Side-chain changes in a minibinder against a bacterial DUF4242 domain-containing protein

The binder covered the edge of a β-sheet in a bacterial DUF4242 domain-containing protein, together with the neighbouring loops and helices. Structures and binding outcomes alike were computed, and none came from an experiment.

Target sequence: MPLYIIERNFAEQLELDDHAVVSISKINGDVGVNWLFSFLSADKRKTYCLYEAKDPESIREAARRANVPADKIVEVSQAFGASMVALQAAGVAKVAA

Starting binder, 85 residues: SRRLIRELDRLLDEFIEVSRRLRRELGPKKQFFIIFIYDPRTGEISHEFYTNFKGERLSGEAERLLRELKRLAREIKRTYKRIMN

The two are predicted to dock like this:
């Protein structure tokens, strides 16, 4: 299956409790998408997620059912450092004392 | 450095391949994913490994692949931290 990087911008800080994990996992299984990994910004309001999916429409469907944003969806050939570069370029990784 | 970024890319690609093998072992109902987290108070990179099958008995191959994913996650974290340095 093709790979996609998904940028998600949350209005509130992301909190992922056990109930959310189970709910998201069921939705992803039902839609036929696989969440592999994410990088979370320092303010916890932005993620760059790597997914496997047949098309971007299935990613949007999973996002709709899970009530999470899918602001940008980009097909990639590998998981390379694009998500790392995007996190660095966002400037949210600055260390707070 | 460009060398550390290439190493991170290689580790992430390996993580994807091991993840695909583990998904074949587990089937579609058992899900897993990792979130990497930057802590601005400490400057540290951490990760959280999420599954919907905590405590369940797995095949020997699935256990092996899961251990390999956890090893890769630690290597990814260390490499990312060095890039941020």
């Amino acid at each position: 299956m093709p790979l996609y990087i998904i940028e998600r911008n949350f209005a509130e800080q992301l909190e992922l409790d056990d109930h959310a994990v189970v709910s998201i996992s069921k939705i992803n299984g039902d839609v036929g998408v696989n969440w592999l990994f994410s990088f979370l910004s320092a303010d916890k309001r932005k993620t760059y997620c790597l997914y496997e999916a047949k098309d971007p429409e299935s990613i949007r469907e999973a996002a709709r059912r899970a009530n999470v944003p899918a602001d940008k969806i980009v097909e990639v050939s590998q998981a390379f450092g694009a998500s790392m570069v995007a996190l660095q370029a966002a400037g949210v990784a600055k260390v707070a004392a | 450095s460009r060398r550390l970024i290439r190493e991170l890319d290689r580790l992430l690609d390996e993580f994807i391949e091991v993840s695909r093998r583990l998904r074949r072992e587990l089937g579609p109902k058992k899900q897993f994913f990792i979130i990497f987290i930057y802590d601005p108070r400490t400057g540290e990179i951490s990760h959280e490994f999420y599954t919907n099958f905590k405590g369940e008995r797995l095949s020997g191959e699935a256990e092996r692949l899961l251990r390999e994913l956890k090893r890769l996650a630690r290597e990814i974290k260390r490499t990312y931290k060095r890039i941020m340095n």

The binder's first strand paired with the target's backbone at Leu36, Ser38 and Leu40, while its first helix lay across target Leu36, Phe37 and Leu50. Each variant made one change to the baseline, the best design up to that point.

With p.Tyr80Asn in place, the binder was predicted to fall far short of the baseline. Tyr80, in the second helix, had rested against target Phe39, and the variant could not be placed reliably on the target. A short amide was probably a poor substitute for aromatic packing.

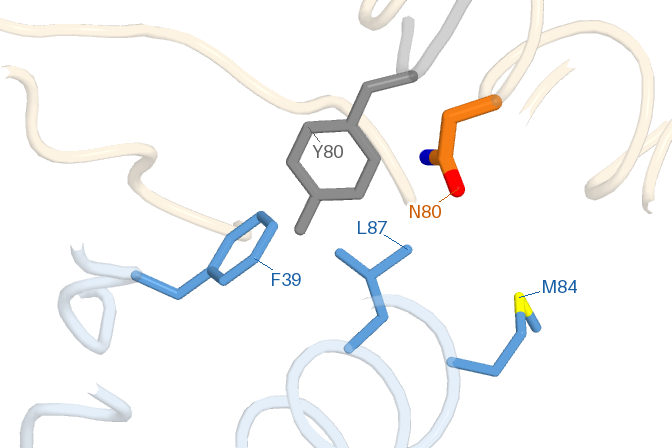
The p.Tyr80Asn change, with the old side chain gray, the new one orange, and target Phe39, Met84 and Leu87 blue. In every panel, a dashed line is a polar contact in that particular model; the text goes by what most predictions agree on, which may be fewer bonds.

Following p.Leu12Arg, predicted binding was far weaker. Leu12, in the first helix, had lain against target Phe37. Arginine kept that contact and added hydrogen bonds to target Ser83 and the Gln78 backbone, but these apparently did not repay the cost of bringing a charge into a hydrophobic site.

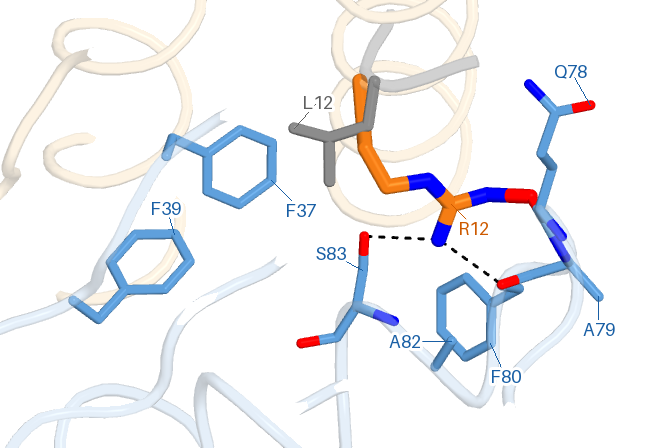
The p.Leu12Arg change beside target Phe37, Gln78 and Ser83.

Carrying p.Asp9Trp, the binder was severely impaired in modelled binding. Asp9, in the first helix, had touched target Phe80, whereas the variant found no dependable binding position. The indole may have been too bulky for the space beside this target loop.

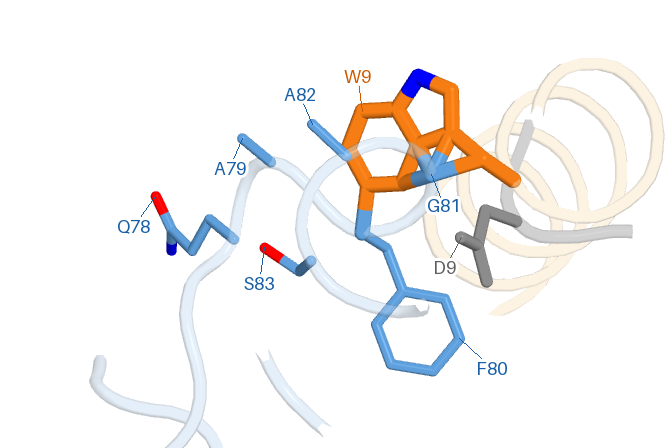
The p.Asp9Trp change beside target residues Gln78 to Ser83.

The change p.Thr42Tyr probably made little difference to predicted binding. Neither residue at this loop position stayed in contact with the target. Elsewhere, binder Ile16 reached target Phe37 and binder Tyr50 reached target Asp17, without evident benefit, and threonine was retained.

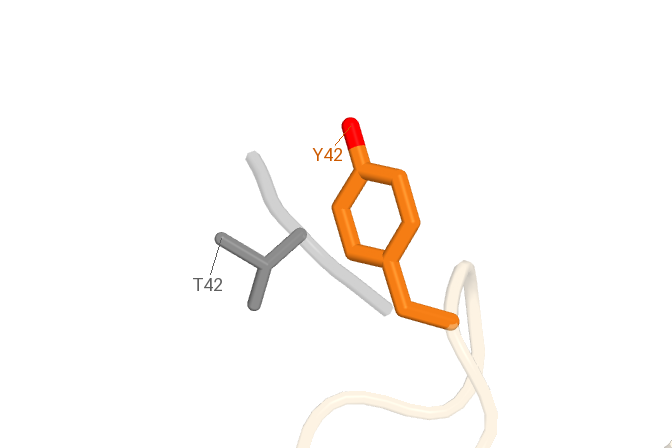
The p.Thr42Tyr change, with the old binder overlaid on the new pose and no target residue near enough to draw.

With p.Leu12Lys, the binder's computed hold on the target loosened. Lysine still met target Phe37 and also touched Ala82. The penalty was smaller than with arginine, but both results suggested that this helix position preferred an uncharged, hydrophobic side chain.

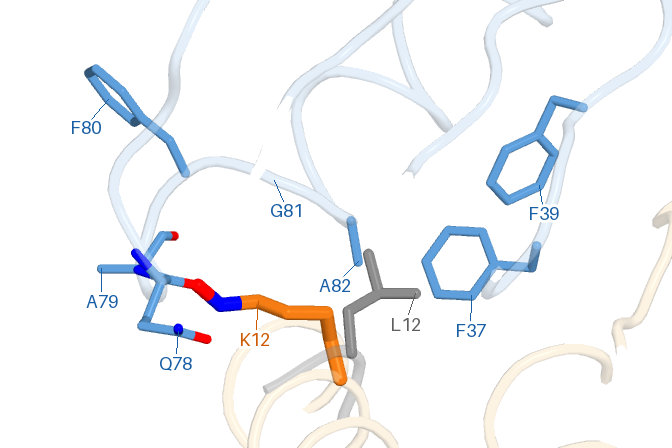
The p.Leu12Lys change beside target Phe37, Phe39 and Ala82.

The change p.Ile35Asn rendered the binder less potent in the predictions. Ile35, on the pairing strand, had nestled among target Leu16, Trp35 and Leu40. Asparagine only grazed these residues and Ser38, probably leaving a nonpolar patch poorly covered. A new contact between binder Tyr38 and target Ala90 did not compensate.

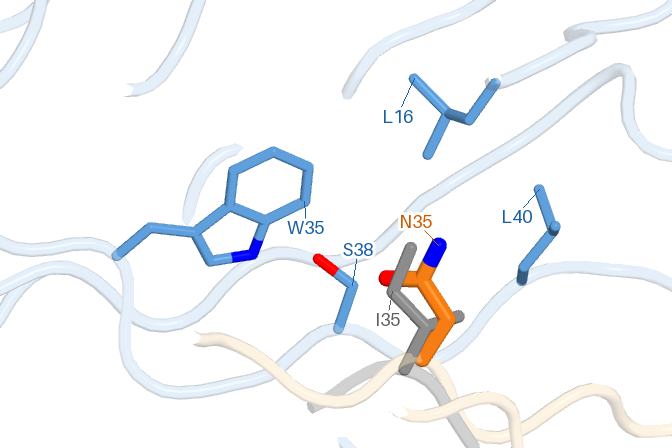
The p.Ile35Asn change beside target Leu16, Trp35, Ser38 and Leu40.

With p.Ile35Ala in place, the binder was predicted to underperform the baseline. Alanine merely brushed target Ser38 and Leu40, although binder Asp9 gained a contact with target Ala79. Nonpolar character alone seemed insufficient when the side chain could not reach target Trp35.

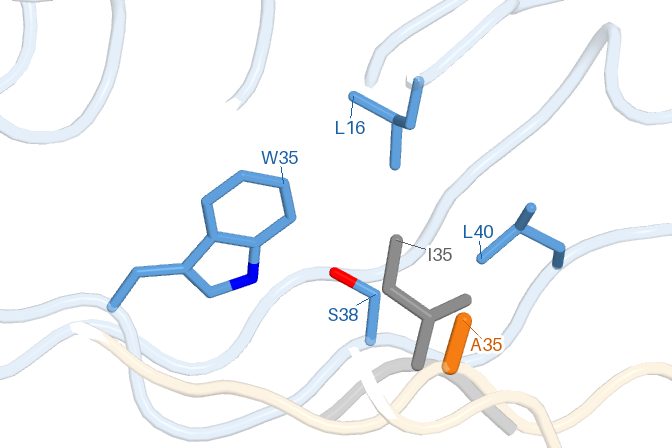
The p.Ile35Ala change beside target Leu16, Trp35, Ser38 and Leu40.

Following p.Ile37His, the target was expected to be bound far better. Ile37, further along the pairing strand, had leaned on target Leu40. Histidine preserved that contact, reached target Lys44 and formed hydrogen bonds to the backbone of target Ser41 and Ala42. Binder Gln31 also gained a hydrogen bond to target Asn34. An imidazole ring offers both a packing surface and polar nitrogens, which plausibly suited the place where the target's strand opened into a loop. This variant became the baseline.

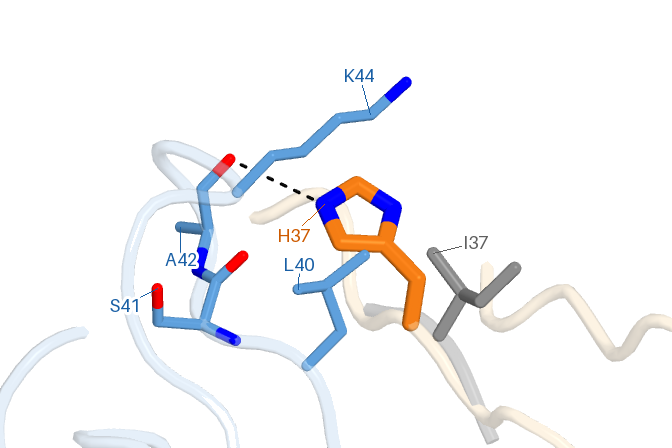
The p.Ile37His change beside target Leu40, Ser41, Ala42 and Lys44.

Carrying p.Phe36Arg, the binder was greatly impaired in predicted binding. Phe36 had shared backbone hydrogen bonds with target Ser38 and Leu40 while its ring met Phe39. With arginine, no credible complex emerged. Arginine has the same backbone groups, so the strand pairing probably depended on support from the hydrophobic ring.

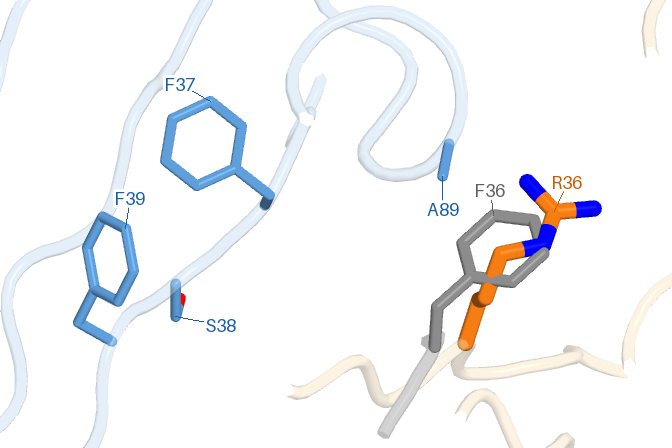
The p.Phe36Arg change beside target Phe37, Ser38 and Phe39.

The change p.Ile35Ser probably impaired binding severely, according to the computation. In this baseline Ile35 touched target Trp35 and Leu40, whereas serine left the binder's placement uncertain. Being both small and polar, it presumably combined the shortcomings of alanine and asparagine.

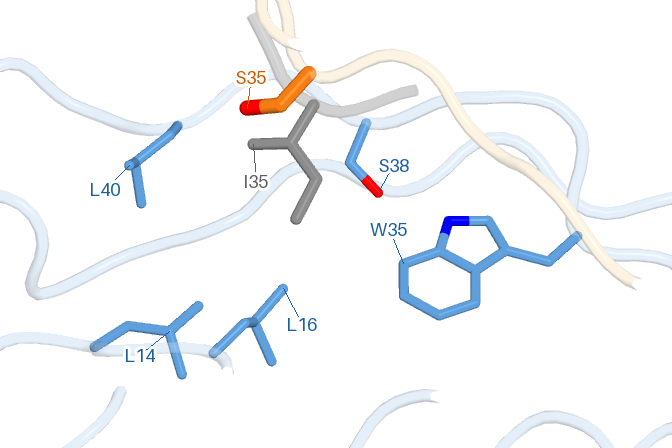
The p.Ile35Ser change beside target Leu16, Trp35 and Leu40.

With p.Asp9Leu, the modelled hold loosened sharply. Asp9 by now had a hydrogen bond to target Ser83 as well as its contact with Phe80. Leucine touched Ser83, but its side chain could not form that bond, a likely reason for the decline. New contacts from binder Asp13 and Ile16 to target Gln78 did not offset the loss.

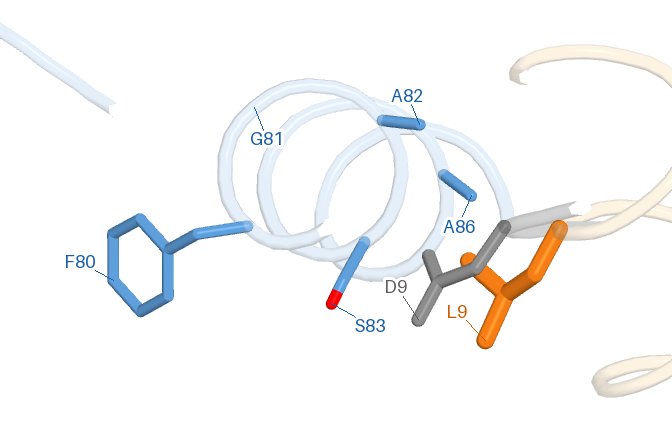
The p.Asp9Leu change beside target Phe80, Ser83 and Ala86.

The change p.Asp9Asn left the binder about equally potent in the predictions, and aspartate was retained. Asparagine lost the contact with target Phe80 but kept the hydrogen bond to Ser83. Set beside tryptophan and leucine, it suggested that a compact hydrogen-bonding group mattered more than negative charge.

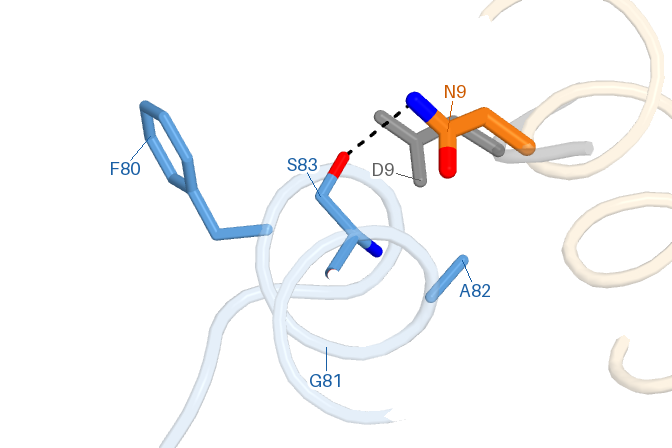
The p.Asp9Asn change beside target Phe80, Gly81, Ala82 and Ser83.

With p.Ile34Ala in place, the binder was predicted to outperform the baseline. Alanine made the same backbone hydrogen bonds to target Leu36 and Ser38 as isoleucine, so the local contacts did not explain the gain. Elsewhere, binder Ile16 reached target Gln78, and binder Phe33 exchanged target Leu16 for Leu36. The smaller side chain may have let its neighbours settle differently. The change was carried forward alongside His37.

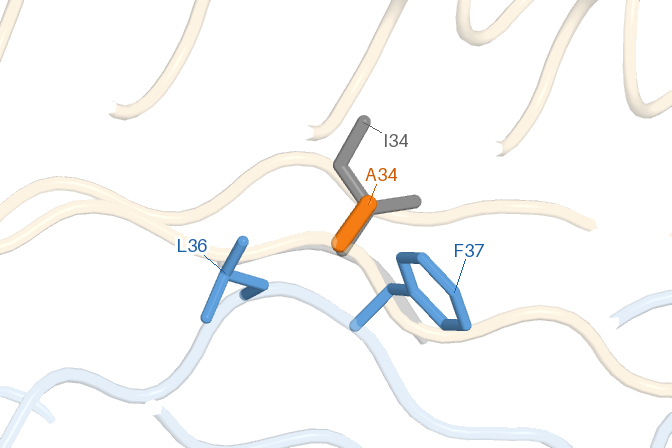
The p.Ile34Ala change beside target Leu36 and Phe37.

Following p.Asp13Met, the target was expected to be bound about as well as before. Asp13, in the first helix, had rested against target Gln78, while methionine only skimmed Gln78 and Ala79. Binder Arg23 gained a salt bridge to target Glu52. Position 13 appeared tolerant of this exchange, and the baseline stood.

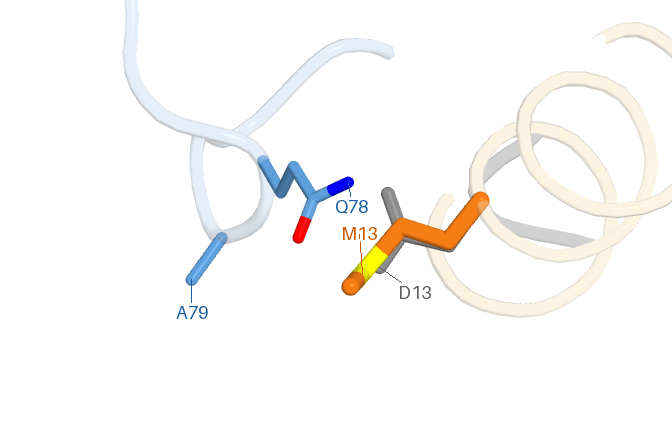
The p.Asp13Met change beside target Gln78 and Ala79.

Carrying p.Ile35Val, the binder was heavily impaired in computed binding. Valine kept the contact with target Leu40 but lost Trp35, and binder Arg23 lost its hydrogen bond to that tryptophan's backbone. Binder Asp9 and Ile16 also parted from target Gly81 and Leu3, respectively. New backbone hydrogen bonds from binder Tyr38 to target Leu40 and Ala42 did not rescue the variant. Even shortening isoleucine by one carbon seemed to sacrifice necessary reach.

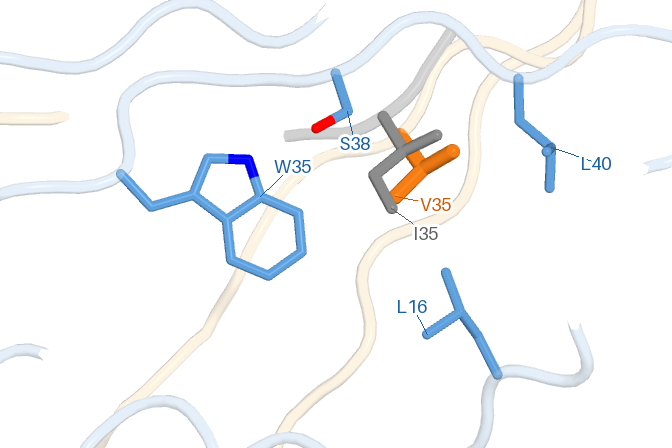
The p.Ile35Val change beside target Leu16, Trp35, Ser38 and Leu40.

With p.Phe15Tyr, the predicted hold was essentially unchanged. Tyrosine preserved this helix position's contact with target Phe37, touched Leu36 and formed a hydrogen bond to its backbone. However, binder Ile16 lost target Phe37 and Gln78, and binder Phe33 lost target Leu36. Gains and losses may have cancelled, and phenylalanine stayed.

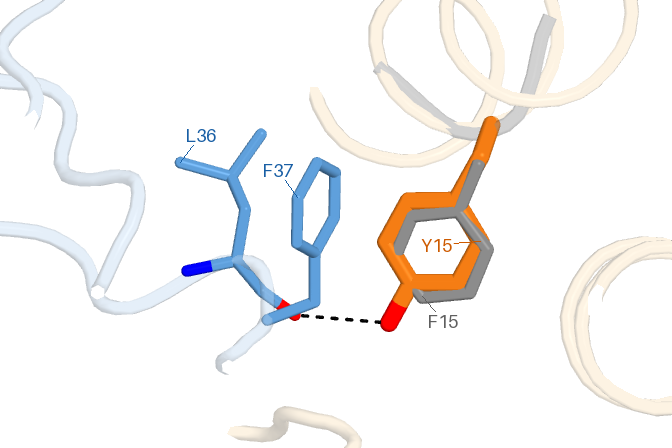
The p.Phe15Tyr change beside target Leu36 and Phe37.

The best design of the series combined p.Ile34Ala with p.Ile37His. It ranked far above the starting binder in predicted binding, and its interface was modelled with confidence.

Final sequence: SRRLIRELDRLLDEFIEVSRRLRRELGPKKQFFAIFHYDPRTGEISHEFYTNFKGERLSGEAERLLRELKRLAREIKRTYKRIMN

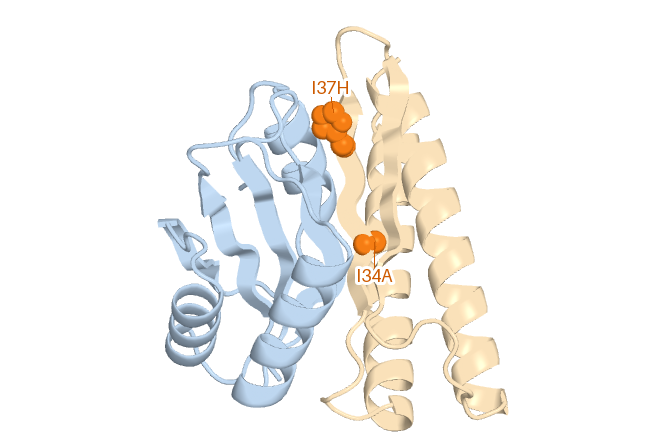
The final complex, with the target pale blue, the binder pale orange, and the changed side chains of Ala34 and His37 as orange spheres.

Against this target, the predictions favored a strand paired through binder positions 34 and 36 with the backbone of target Leu36, Ser38 and Leu40. Along it, they preferred a small alanine at 34, a full-length isoleucine at 35 against target Trp35 and Leu40, an aromatic ring at 36 against target Phe39, and histidine at 37 to bond with the backbone of target Ser41 and Ala42. In the helices, they favored hydrophobic Leu12 on target Phe37, aromatic Tyr80 on target Phe39, and aspartate or asparagine at 9 to bond with target Ser83. Binder positions 13, 15 and 42 each tolerated the one alternative tried. The changes to avoid were positive charge at 12 or 36, a smaller or polar residue at 35, a short amide at 80, and a large hydrophobic side chain at 9.